The target is a YgaB-like protein from Bacillaceae.

Target sequence: MDLFEHLVNEQLKTMDKLLFLHSEIERCQAIEKQLIELQQEAKLQSIQEEIRQMKRQLKEIQKMFEKQTEEVILSYQNERRHTREPSSTR

Starting nanobody, numbered sequentially: EVQLVESGGGLVQPGGSLRLSCAASGFNFKRRPVSWVRQAPGKGLEWIGTIVVGGIIFYNPSLKSLVTISRDNSKNTLYLQMNSLRAEDTATYYCAALIRRDVGGGERYAFYWGQGTTVTVSS

Backbone model:
């Protein structure tokens, strides 16, 4: 596996984690909305803390994704120079 | 056939605004990550941001306050809105998609790039 393919695979794994975490936050926000409607304050505080924790985790993983994206782009640029036409002309 | 075509570039005065478009075809646009990238004269590529499935957008932190990425899935078009432009924003702007292809011996990833649209910020 060359460097470009390795970096792409790592970036995609991080993107999967981001998408899963976004989905989990949306699920918990739907539960939060229901708990507000049912006026269940004790359960509401618990779900709100979970959402805050997931948002902090999301921010950390997003920083990793940003760094990985820069590495992928740089690796692709170097590979294109050495092989001339690894990318489509389209 | 994968195609990406950027448009909307041109000459703009400092402090001005510009919206770039990227028309995409030949792949599942709403399910693949699509990015904006730029290259200033004599410099390397700089990532601006990426939109992924579900409409989630990741930005280069150094550019986040200057740009907004959006898309219209019904038109297969990605947009880059740029505001308060400065001379250092002069560059060729590209959209790029990462797509899995069969290239002898199995499937591999490749970036597909448009030809770019040039933005010049000058008085």
């Amino acid at each position: 596996m060359d460097l470009f393919e390795h970096l792409v695979n790592e970036q995609l794994k991080t993107m999967d984690k981001l998408l899963f975490l976004h989905s989990e936050i949306e699920r918990c926000q739907a539960i939060e909305k229901q708990l507000i409607e049912l006026q269940q304050e004790a359960k509401l505080q618990s779900i709100q803390e979970e959402i805050r924790q997931m948002k902090r985790q999301l921010k950390e993983i997003q920083k990793m994704f940003e760094k990985q994206t820069e590495e992928v782009i740089l690796s692709y640029q170097n590979e294109r120079r050495h092989t001339r036409e690894p990318s489509s002309t389209r | 056939e994968v195609q990406l075509v950027e448009s909307g570039g041109g000459l703009v005065q400092p402090g001005g605004s510009l919206r770039l478009s990227c028309a995409a075809s030949g792949f599942n646009f709403k399910r693949r990550p699509v990015s904006w990238v730029r290259q200033a004269p004599g410099k390397g590529l700089e990532w601006i941001g990426t939109i992924v499935v579900g409409g989630i957008i990741f930005y280069n932190p150094s550019l986040k306050s200057l740009v907004t990425i959006s898309r219209d899935n019904s038109k297969n078009t990605l947009y880059l809105q740029m505001n308060s432009l400065r001379a250092e924003d002069t560059a060729t702007y590209y959209c790029a998609a990462l797509i899995r292809r069969d290239v002898g011996g199995g499937e591999r990833y490749a970036f597909y790039w448009g030809q770019g649209t040039t933005v010049t910020v000058s008085s």

All structures described here, and every gain, loss or neutral effect, are computed rather than measured.

## Step 1: F58I

When introduced into CDR2, F58I is predicted to impair binding. The binder's F58 rests against target residues L18, Q62 and F65, whereas the variant cannot be placed reliably on the target. Isoleucine probably covers this patch less well than a broad aromatic ring. The starting design remains the running best.

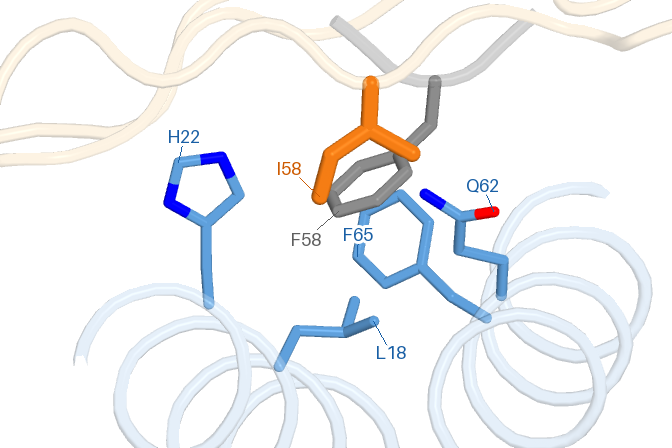
F58I beside target L18, H22, Q62 and F65, with the old side chain in gray, the new one in orange and target residues in blue. Dashes in these pictures mark polar contacts in a single prediction; the discussion ignores those that don't recur across predictions.

## Step 2: L98F

The L98F variant is expected to bind worse. In CDR3, L98 contacts target V8, and with phenylalanine there the binding geometry becomes uncertain. The ring may be too bulky for this site, and leucine stays.

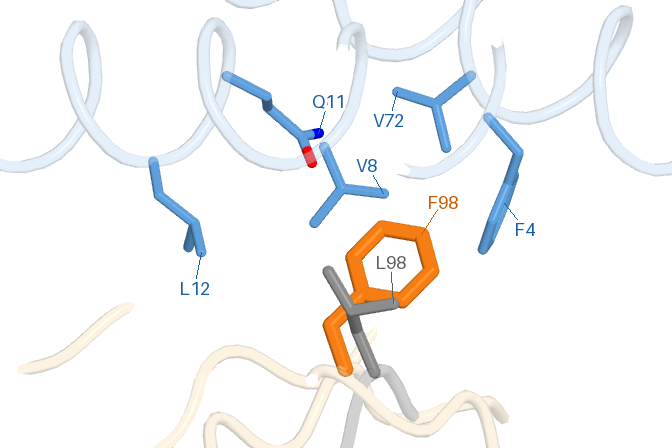
L98F with target F4, V8, Q11, L12 and V72.

## Step 3: R108N

For R108N, predicted affinity is compromised. The CDR3 arginine lies against target E5, and the variant yields no dependable complex. Asparagine lacks the reach and positive charge that suit a glutamate, although the contacts cannot establish this as the cause. Arginine is retained.

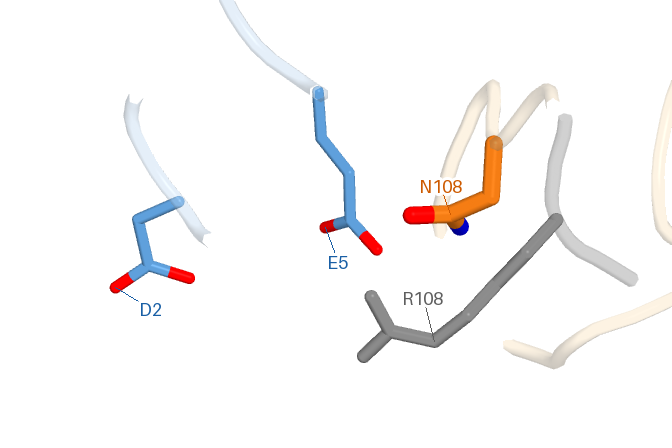
R108N near target D2 and E5.

## Step 4: P33Q

Introducing P33Q into CDR1 greatly improves predicted binding. Proline touches only target M15, while glutamine keeps that contact and adds a hydrogen bond to target Q11. The longer side chain appears to suit a site where nonpolar and polar residues sit together. This variant becomes the running best.

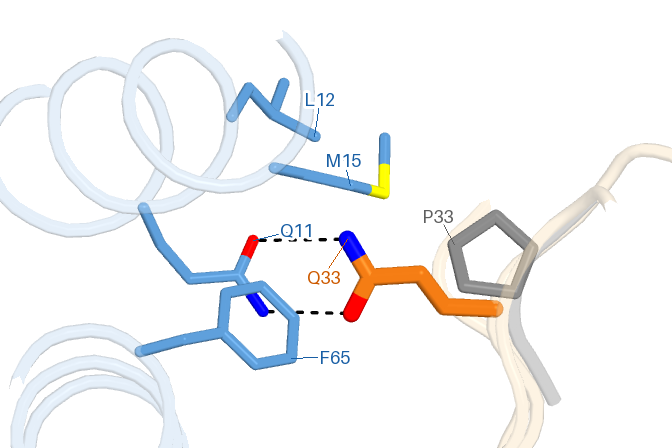
P33Q with target Q11, L12, M15 and F65.

## Step 5: V52Y

The V52Y variant is predicted to bind far worse. In the running best, V52 of CDR2 sits against target M15 and F65. No credible arrangement emerges with tyrosine, whose ring plausibly crowds this hydrophobic site, and the mutation is dropped.

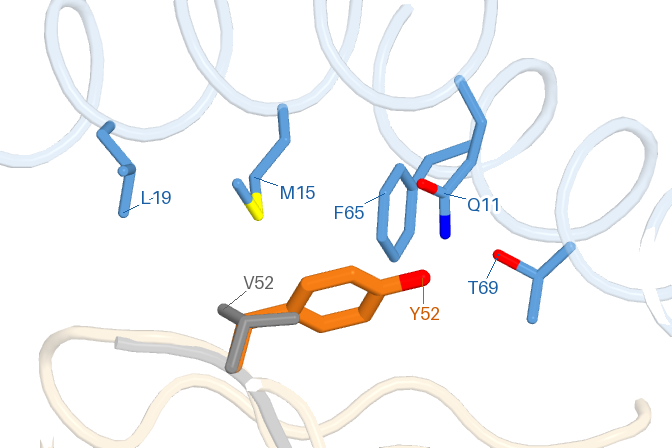
V52Y laid onto the earlier design's pose, with target Q11, M15, L19, F65 and T69.

## Step 6: Q33L/F58V

For Q33L/F58V, computed affinity falls sharply. Before the change, binder Q33 hydrogen-bonds to target Q11 and touches M15, while binder F58 covers target L18, Q62, F65 and E66. The variant has no well-defined placement. Leucine cannot make that hydrogen bond and valine offers less surface than phenylalanine, so either could contribute. Neither is kept.

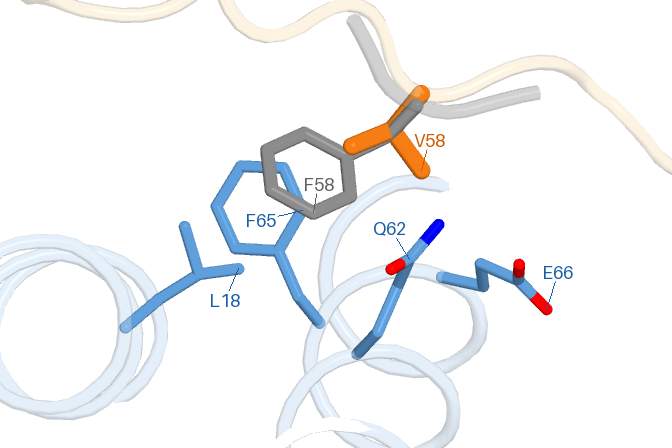
F58V with target L18, Q62, F65 and E66.

## Step 7: V52K

When introduced into the running best, V52K severely impairs modelled binding. Valine's contacts with target M15 and F65 give way to an unresolved interface. Burying a charge against these nonpolar residues is likely to be costly, and lysine is rejected.

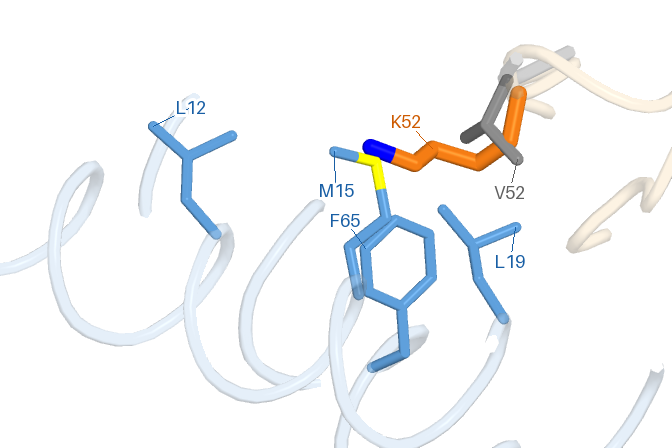
V52K superimposed on the earlier design's pose, with target L12, M15, L19 and F65.

## Step 8: F58K/R101S

The F58K/R101S variant is expected to bind much worse, and is set aside. Its position on the target is uncertain. Binder F58 had engaged target L18, Q62, F65 and E66, whereas R101 in CDR3 had no consistent partner. Loss of the ring is therefore the likelier cause, but the paired mutations leave this unproven.

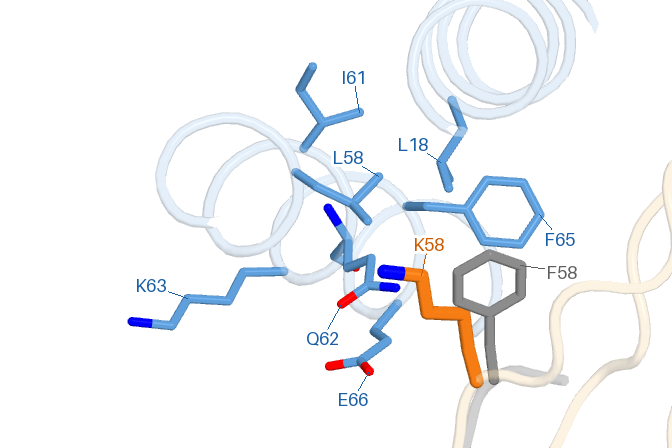
F58K laid onto the earlier design's pose, among target residues including L18, Q62, F65 and E66.

## Step 9: V52I

For V52I, predicted affinity is improved. Isoleucine meets the same target residues as valine, M15 and F65, and its extra carbon probably fills the space more closely while remaining branched and nonpolar. Elsewhere, binder R108 gains a salt bridge to target E5. The running best now carries P33Q/V52I.

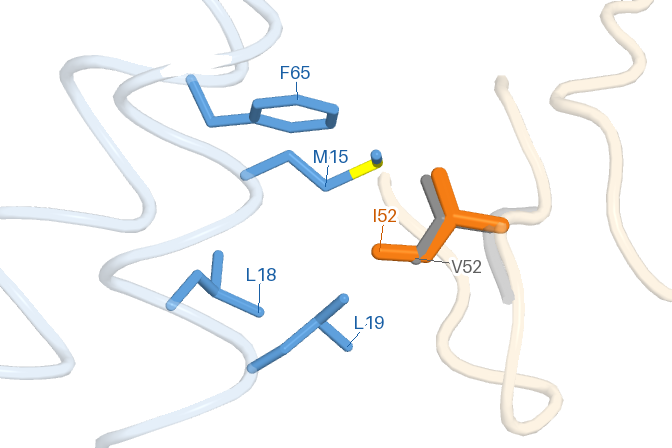
V52I with target M15, L18, L19 and F65.

## Step 10: Y59H

Introducing Y59H into CDR2 has essentially no effect on predicted binding. Tyrosine and histidine both only graze target E66, so little seems to depend on this side chain. A hydrogen bond from binder Q39 to target R80 disappears without evident cost. The running best is unchanged.

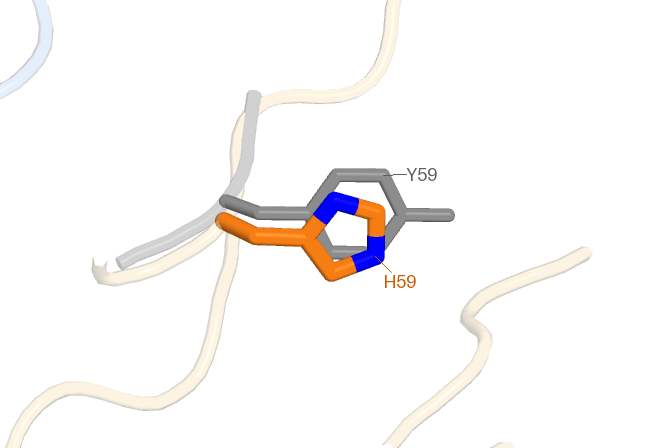
Y59H, with no target residue near enough to be drawn.

## Step 11: I52F

The I52F variant is predicted to bind far worse. Isoleucine fits against target M15 and F65, but phenylalanine gives no trustworthy complex. Together with the tyrosine result, this suggests that the site has too little room for a ring, even a wholly nonpolar one. Isoleucine stays.

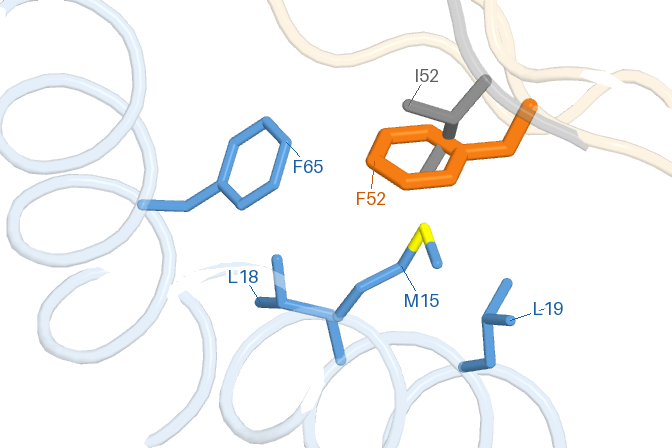
I52F with target M15, L18, L19 and F65.

## Step 12: Y109W

For Y109W, computed affinity is about the same. In CDR3, tryptophan preserves tyrosine's contacts with target V8 and L12. It also touches target E5, forms a backbone hydrogen bond with it, and hydrogen-bonds to target N9. Meanwhile, binder R100 replaces R108 in the salt bridge to E5, and binder Q39 loses its bond to target R80. These gains and losses may cancel, and tyrosine is kept.

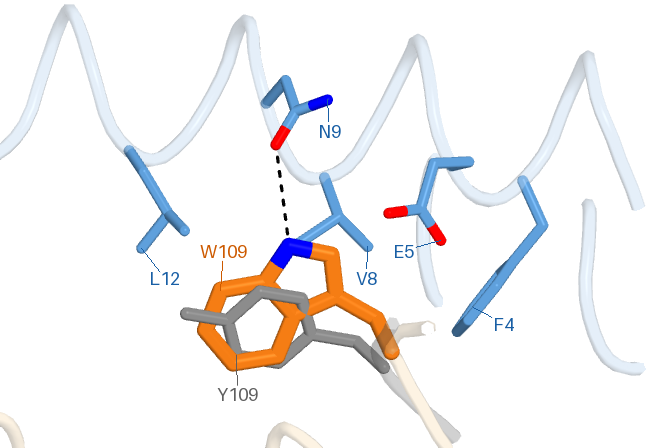
Y109W with target F4, E5, V8, N9 and L12.

## Step 13: R108G

When introduced into the running best, R108G leaves predicted binding largely unchanged, and it is not adopted. Glycine gives up the salt bridge and scarcely reaches target E5, and the bond from binder Q39 to target R80 is again absent. The arginine thus seems dispensable here. Asparagine was tested in a different background, and the contacts do not explain why it fared worse.

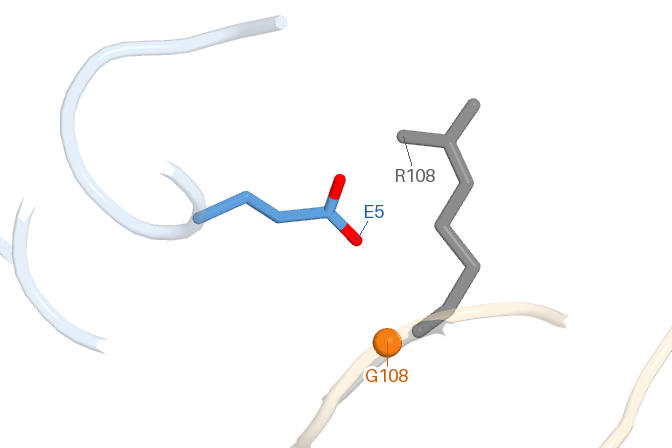
R108G beside target E5.

## Step 14: Y109G

The Y109G variant is expected to bind worse. Tyrosine lies across target V8 and L12, whereas glycine only brushes F4 and V8. Binder R100 gains a contact with target L12, and binder Q39 loses its bond to R80 of the target. Since tryptophan is tolerated, this hydrophobic patch probably benefits from a large side chain. Tyrosine remains.

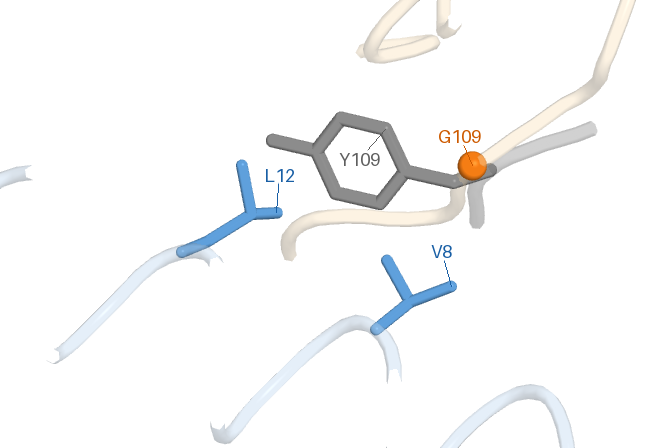
Y109G with target V8 and L12.

## Step 15: I56H

For I56H, predicted affinity is severely compromised. Histidine keeps this CDR2 position's contact with target H22 and even adds a hydrogen bond to it, but the binder shifts on the target and its Q39 no longer bonds to target R80. The polar ring may be accommodated only at the expense of the wider fit. The mutation is discarded.

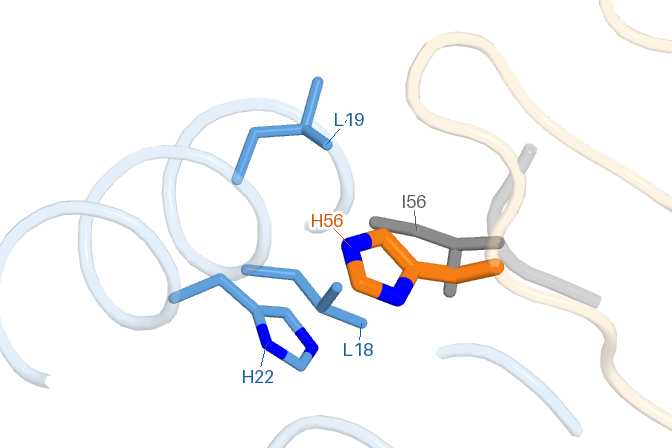
I56H with target L18, L19 and H22.

## Step 16: Q33M/I56L

Introducing Q33M/I56L has little effect on modelled binding. Methionine exchanges glutamine's hydrogen bond to target Q11 and contact with M15 for packing against Q11 and F65. Leucine meets target H22 as isoleucine did, while binder R108 loses its packing against target E5. New packing may offset the missing hydrogen bond, but the two mutations' effects cannot be separated. The running best stands.

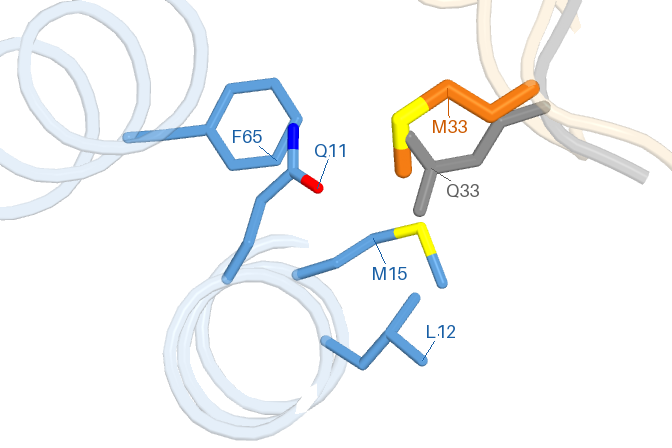
Q33M with target Q11, L12, M15 and F65.

## Step 17: Y112N

The Y112N variant is predicted to bind about equally well, and is not carried forward. This CDR3 tyrosine makes only glancing contact with target T89, and asparagine has no lasting partner, consistent with a peripheral position. Binder Q39 once more loses its bond to target R80 without apparent penalty.

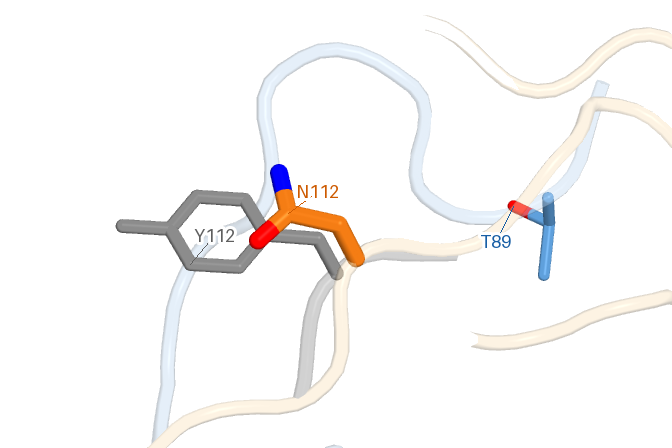
Y112N near target T89.

## Step 18: I56L/F111L

For I56L/F111L, predicted affinity is improved. Binder L56 maintains the contact with target H22. In CDR3, F111 had touched target F4, V72, I73 and Y76; leucine keeps all but V72 and forms a backbone hydrogen bond to Y76, which the starting design also had. The smaller side chain may let the backbone settle against the helix, although neither mutation is tested alone. Both are kept.

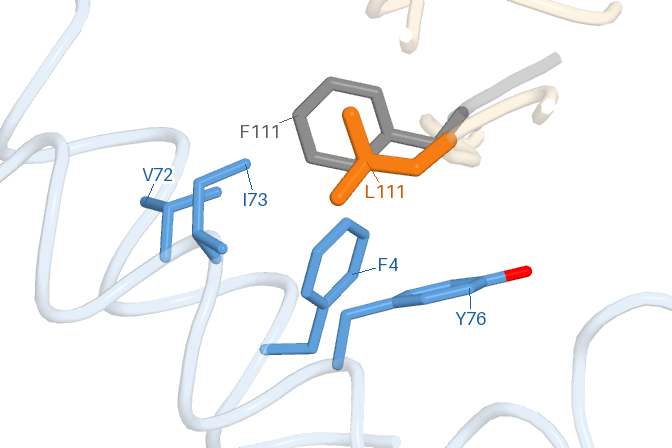
F111L with target F4, V72, I73 and Y76.

## The resulting design

The best design overall carries P33Q/V52I/I56L/F111L. It is predicted to bind far better than the starting nanobody, and its interface is modelled with confidence.

Final sequence: EVQLVESGGGLVQPGGSLRLSCAASGFNFKRRQVSWVRQAPGKGLEWIGTIIVGGLIFYNPSLKSLVTISRDNSKNTLYLQMNSLRAEDTATYYCAALIRRDVGGGERYALYWGQGTTVTVSS

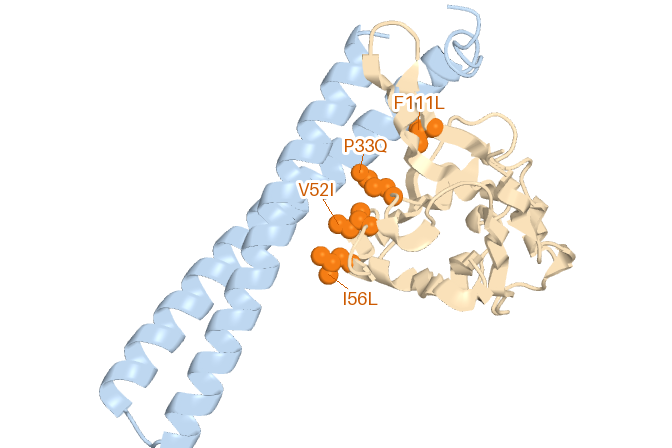
The whole final complex, with the target in pale blue, the binder in pale orange and side chains that differ from the start as orange spheres.

The predictions favor a largely hydrophobic surface laid along the target's helices. In CDR2, they favor a branched aliphatic residue at 52, best isoleucine, against target M15 and F65, leucine or isoleucine at 56 against H22, and phenylalanine at 58 over L18, Q62 and F65. Position 33 appears to want a long side chain that reaches target Q11, with glutamine supplying a hydrogen bond and methionine tolerated alongside I56L.

In CDR3, the preferred residues are leucine at 98 against target V8, a large aromatic at 109 over V8 and L12, and, together with L56, leucine at 111 against F4, I73 and Y76. The binder's framework residues V37, L45, W47 and W113 line the target from E66 to Q77, and its V53 meets target L19, although none of these is varied.

The changes to avoid, on these predictions, are a ring or lysine at 52, histidine at 56, phenylalanine at 98, and loss of the aromatic side chain at 58 or 109. Positions 59 and 112 seem permissive, and the evidence at 108 is mixed. An added hydrogen bond does not by itself raise predicted affinity, and appears useful only when the surrounding fit is preserved.